A minibinder against an HTH asnC-type domain-containing protein

The target is an HTH asnC-type domain-containing protein from Bacillota.

Target sequence: MKIDEVDMRILHELQTDSRLSIRELSKRVNLSPPSVTERVRRLEEHNIIEGYTIRLNKKKLGCAIDCIVEVTMKDGQYETFKEFMKNYEYSEWCYRIAGAACFIVKLSVPSLADIEHFINAISSYALTETSIVFSQVDVNDRIINLL

Starting binder sequence: GKKMLIKSVRRLQRENAGSKFAAFVLNILYQVAVAVAGPNVGNYSVEEFENMLIVLPTMMKQFGSRLSDEIKATIQRVYDATEEEREKQKKADQ

Computed backbone of the complex, before any changes:
Amino acid sequence: MKIDEVDMRILHELQTDSRLSIRELSKRVNLSPPSVTERVRRLEEHNIIEGYTIRLNKKKLGCAIDCIVEVTMKDGQYETFKEFMKNYEYSEWCYRIAGAACFIVKLSVPSLADIEHFINAISSYALTETSIVFSQVDVNDRIINLL
Amino acid sequence: GKKMLIKSVRRLQRENAGSKFAAFVLNILYQVAVAVAGPNVGNYSVEEFENMLIVLPTMMKQFGSRLSDEIKATIQRVYDATEEEREKQKKADQ
């Protein structure tokens, strides 16, 4: 799919505020509502827009402790770990990585006991190194502005 | 002083190497001790110290009955040092 300059403007507006109505978006990009509707649908169909979500303040929801865990498989049980992560309620993200560790994951938990439980739950097949997160640096995803 | 905090936690890690639970707690404690008593303490923000001050009381609340008195005392010493550094950083920010 080719993405033209109008598509880029639509993506920029939605990246700033995805709650914009088609009518509001139409005003901002100077197109009719039917034209904007069709462009947004095409961007979604081609997975340029992968979905719409919200960002949560997990501290205010009771998950006051963030950690990053490097996970190394003892016996090659990669699929077992992937399935565990899909079902673990405090996982924020999970990446398979190159290097000494096999995965790097971020957890947002209510307590250290939840981290202990995570480590214990996988300890029969994985080694872990846990880093407590002191803060998050907010970096802006501005790729649309650069294109 | 603060040099003694890091050494104290390292000693406790060696003394408790046979306990997976104690090792877990002391590893987290070590990370905070290095932050507040190490050479990079001046590079942390007030917010970062406040987040450290959330982690440390959780150790006592969640794990206190499973920890030796010496580990609990060391947690308190790291907490006190973290609070001191937060106050220093608040003054520096004014």

All structures and outcomes here are model predictions, so experiments might show something different.

Trial 1 makes the binder edits Q31->M/I54->T/F63->L and ranks worse than the starting design, which remains the template, meaning the best design so far. Originally Q31 hydrogen-bonds to the backbone of target T130 and I132, I54 grazes target K59 and A64, and F63 rests on target L112 and A113. The variant cannot be placed reliably on the target, and no single edit can be blamed.

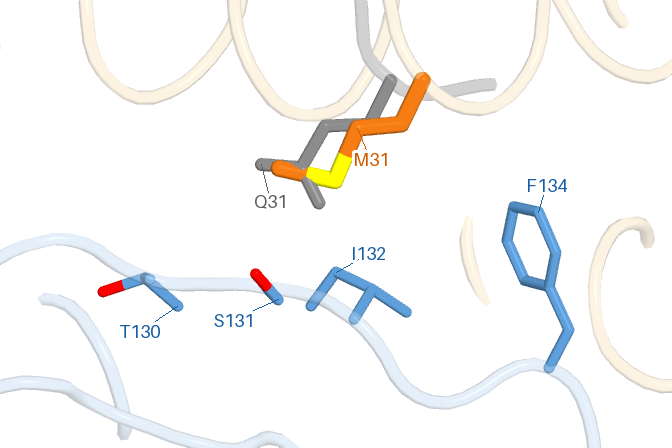
Binder edit Q31->M near target T130, S131, I132 and F134, with the old side chain gray, the new one orange and target residues blue. Each close-up shows one of several predicted models, with close polar atoms joined by dashes; some don't hold up in repeat predictions, and the text doesn't count them.

In trial 2, Q31->T alone is predicted to be harmful. The binding geometry is again uncertain. Threonine is polar but shorter than glutamine, and probably cannot reach the target backbone at T130 and I132.

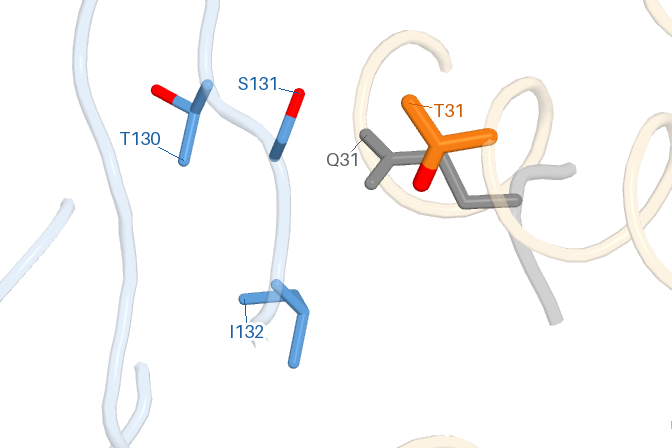
Q31->T beside target T130, S131 and I132.

Trial 3, A35->F/Y44->L/N51->E, is inferior by the score. In the template, A35 and Y44 lie against target F134, while N51 hydrogen-bonds to that residue's backbone and to target K59. Reshaping the surroundings of F134 may spoil the fit, but the variant's placement is too doubtful to show how.

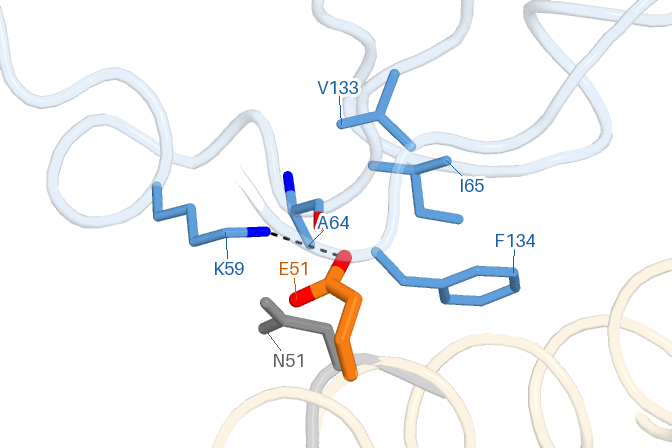
N51->E with target K59, A64, I65, V133 and F134.

N51->D, in trial 4, ranks worse and yields no dependable complex. Aspartate is about the size of asparagine and could attract target K59, but its carboxylate cannot donate a hydrogen bond. This suggests that the backbone of target F134 needs a donor here.

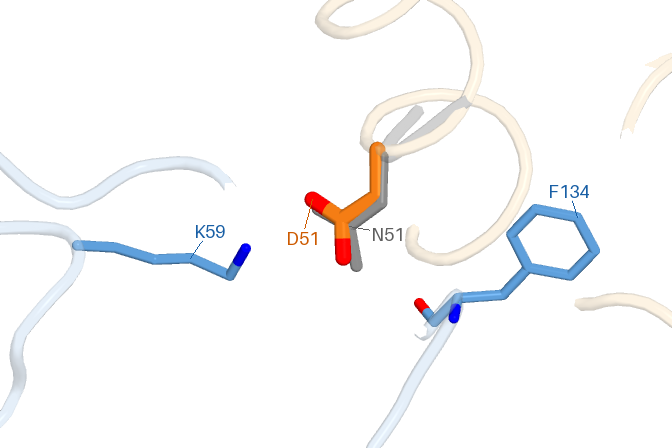
N51->D beside target K59 and F134.

Trial 5 introduces T58->D in binder helix 3 and ranks far better. Threonine packs against target I65, S111 and L112. Aspartate keeps the first two contacts and hydrogen-bonds to the L112 backbone. L112 lies near the start of a target helix, where exposed backbone NH groups suit a short, negatively charged acceptor, a likely reason for the gain. Elsewhere, binder Q62 reaches target A113 and binder I28 leaves L112. D58 enters the template.

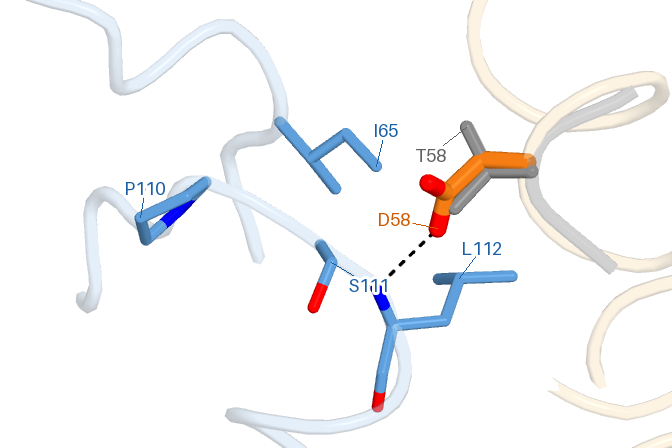
T58->D with target I65, P110, S111 and L112.

Trial 6, F24->L/M52->W/R66->W, ranks far worse than the new template. Binder F24, on helix 2, covers target I115, E116 and I119, whereas leucine meets only E116. Tryptophan at 52 still lies against target F134, but tryptophan at 66 gives up arginine's salt bridge to E116. Lost hydrophobic cover and lost charge pairing may both contribute.

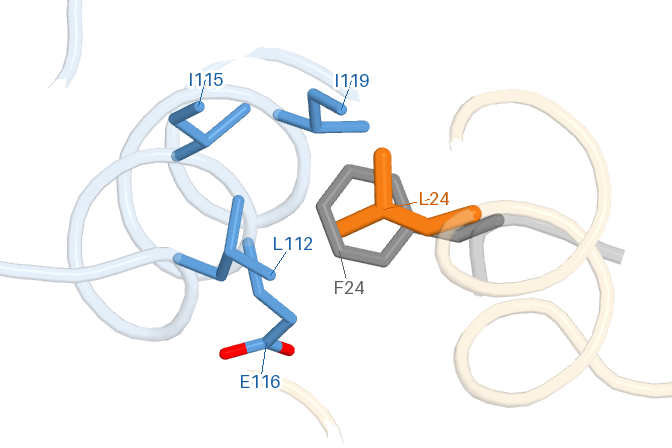
F24->L with target L112, I115, E116 and I119.

With V32->Y, trial 7 is inferior by the score. This helix 2 valine only brushes target F134, while tyrosine packs against target I132 and F134. Binder V55 gains contact with target I65, but binder E48 loses its packing against F134. The large ring may crowd an already occupied site.

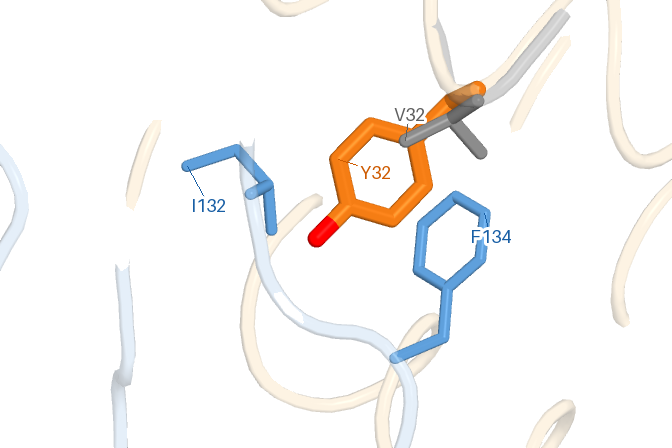
V32->Y beside target I132 and F134.

Trial 8 combines Y44->V/N51->I/F63->I and is predicted to be very harmful. Valine in the binder's loop no longer reaches target F134, and isoleucine at 51 loses the hydrogen bonds to target K59 and F134. Isoleucine at 63 only skims target A113 and E116, where phenylalanine packs against both and L112. Any of these losses could matter.

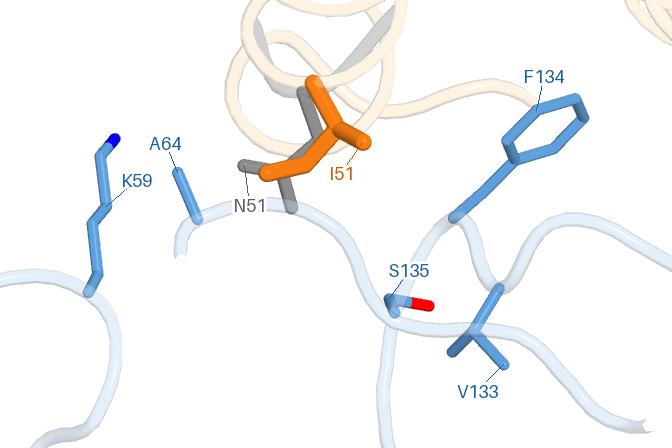
N51->I with target K59, A64, V133, F134 and S135.

P57->A, in trial 9, is superior by the score. Neither residue makes lasting contact with the target, so contacts do not explain the gain. Proline disrupts helical hydrogen bonding, and alanine may steady helix 3 next to binder D58. The template now carries A57 and D58.

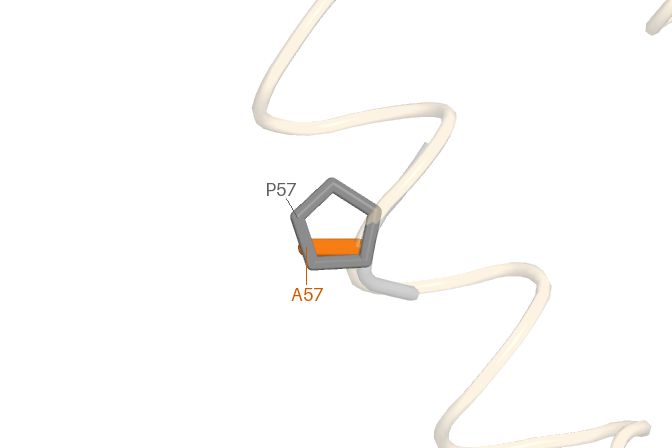
P57->A, with no target residue near enough to draw.

Trial 10, A81->I, ranks about the same. This helix 4 position stays clear of the target with either side chain, which fits the neutral result. The edit is not kept.

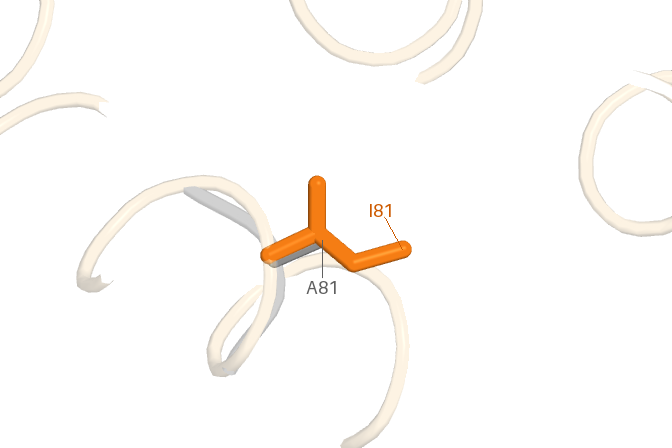
A81->I, with no target residue within drawing range.

In trial 11, E48->A/D58->E/F63->M ranks far worse. Alanine at 48 loses the packing and hydrogen bond with target S135, and methionine at 63 loses target E116. Glutamate at 58 retains the charge but contacts only target I65, without the backbone bond to target L112, perhaps because it is too long. Binder Q62 also leaves target S111 and A113. The edits' separate costs are unknown.

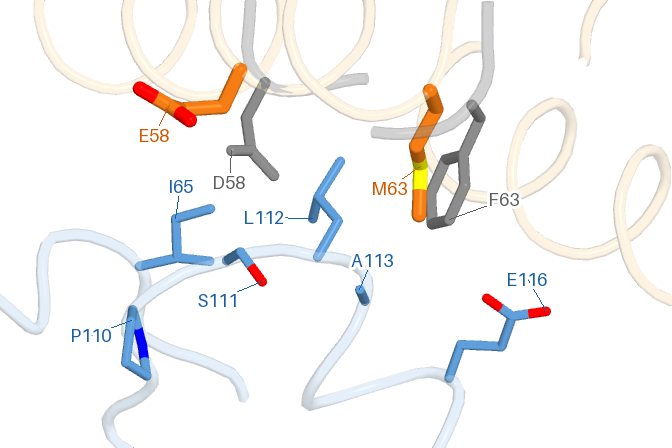
F63->M and D58->E with target I65, P110, S111, L112, A113 and E116.

Trial 12, Q31->T/V55->I/D58->L, is far inferior by the score, and no trustworthy arrangement emerges. It repeats an edit that is unfavorable alone and enlarges binder V55, which sits against target I65 and L112. Leucine at 58 also cannot accept the backbone hydrogen bond, which plausibly adds to the damage.

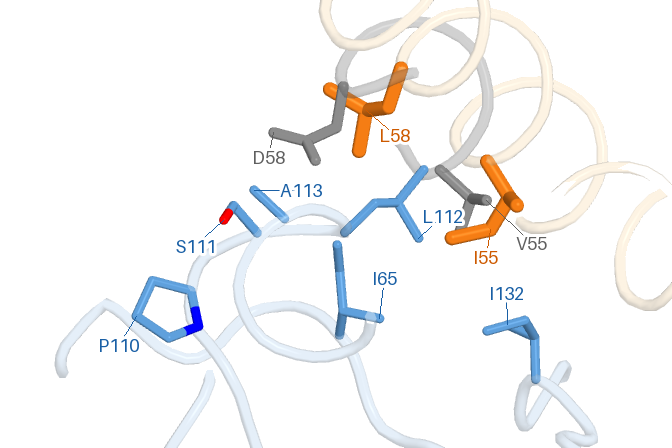
D58->L and V55->I with target I65, P110, S111, L112, A113 and I132.

The edit in trial 13, F24->N, is predicted to be harmful. Phenylalanine spans target I115, E116 and I119, but asparagine keeps only a glancing contact with I119. A small polar amide seems a poor match for this largely hydrophobic helix face.

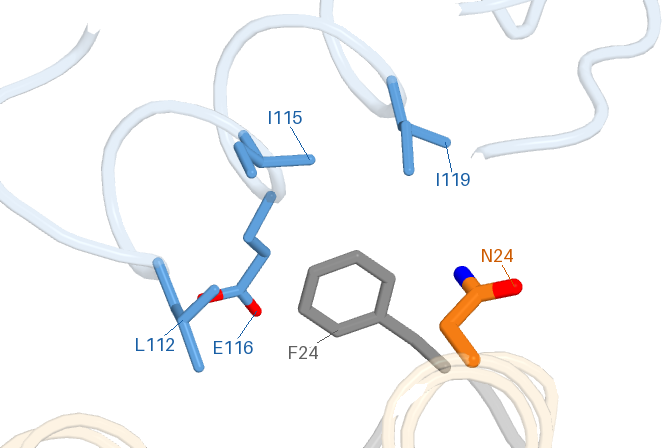
F24->N with target L112, I115, E116 and I119.

Trial 14 makes F63->H and ranks worse. Of target L112, A113 and E116, histidine retains only A113, and binder Q62 loses target S111 and A113. Binder F24 gains packing with L112 and binder D58 a hydrogen bond to S111, apparently too little to compensate. The larger, less polar phenyl ring probably covers this patch better.

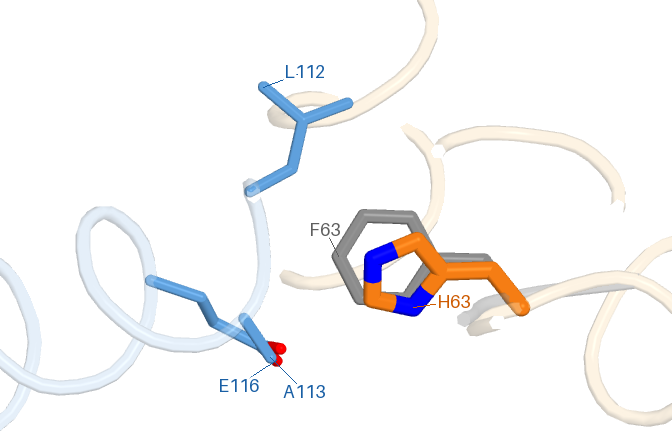
F63->H beside target L112, A113 and E116.

N51->Y/M59->R/Q62->M, in trial 15, ranks far worse, and the binder's position is unresolved. Tyrosine may be too bulky where N51 meets the target backbone, and arginine brings charge where M59 touches target L112. Methionine replaces the glutamine lying against target S111 and A113. These possible costs cannot be separated.

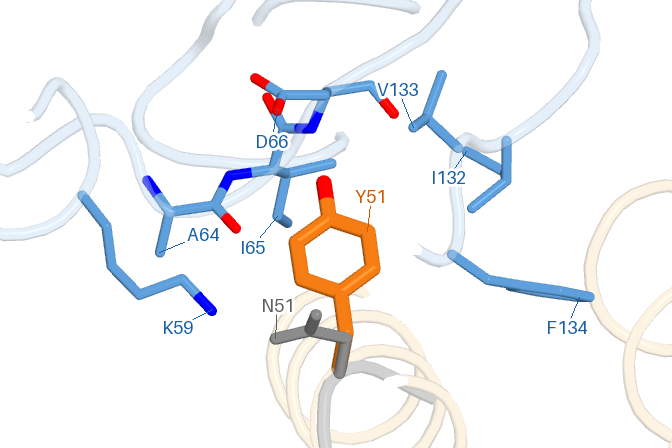
N51->Y, overlaid on the template's pose, with target K59, A64, I65, D66, I132, V133 and F134.

Trial 16, Y44->E/N51->S/I54->T, is predicted to be harmless, ranking about level with the template. Position 44 loses target F134, position 54 stays peripheral, and binder V32 gains packing against F134. Serine at 51 drops the bond to target K59 but packs against F134 and keeps the bond to its backbone, which therefore looks the more important of the two. None of these edits is kept.

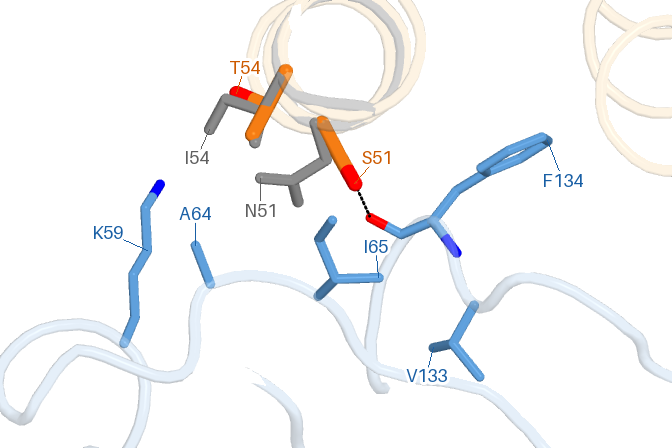
N51->S and I54->T with target K59, A64, I65, V133 and F134.

Trial 17, V32->I/V36->A/T74->V, ranks better and becomes the template. Isoleucine turns valine's light touch on target F134 into packing, perhaps filling space without the crowding suspected for tyrosine. Binder positions 36 and 74 have no stable target contact before or after, but could affect the binder's own fold, so credit belongs to the set.

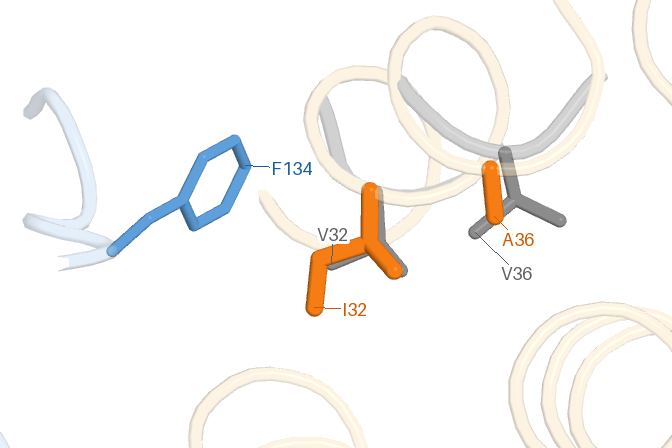
V32->I and V36->A with target F134.

The best design overall carries V32->I/V36->A/P57->A/T58->D/T74->V. It ranks far better than the start, and its interface is predicted with confidence.

Final binder sequence: GKKMLIKSVRRLQRENAGSKFAAFVLNILYQIAVAAAGPNVGNYSVEEFENMLIVLADMMKQFGSRLSDEIKAVIQRVYDATEEEREKQKKADQ

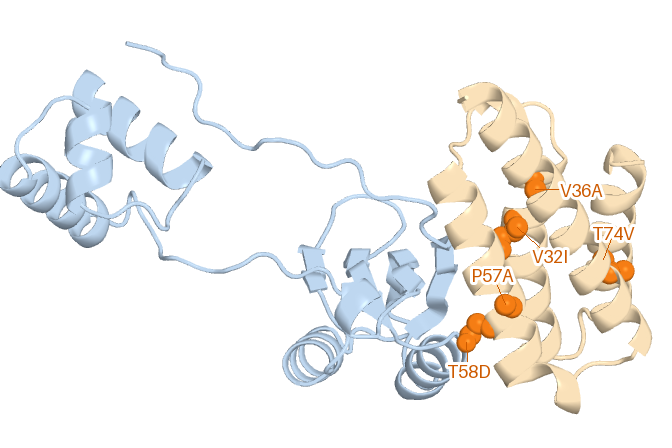
The final complex, with the target pale blue, the binder pale orange and side chains that differ from the start as orange spheres.

The predictions favor a binder that hydrogen-bonds to this target's exposed backbone with side chains of the right length. That means aspartate at 58 for target L112, glutamine at 31 for target T130 and I132, and a small donor at 51, asparagine or possibly serine, for target F134.

Around these bonds, they favor phenylalanine at 24 over target I115 and I119, and at 63 over target L112 and A113. Binder V55 and M59 add cover for L112, a medium-sized hydrophobic residue at 32 joins those around target F134, and binder R66 pairs with target E116, though these contributions are not isolated. The changes to avoid are proline at 57, threonine at 31, aspartate at 51, tyrosine at 32, and smaller or more polar side chains at 24 and 63.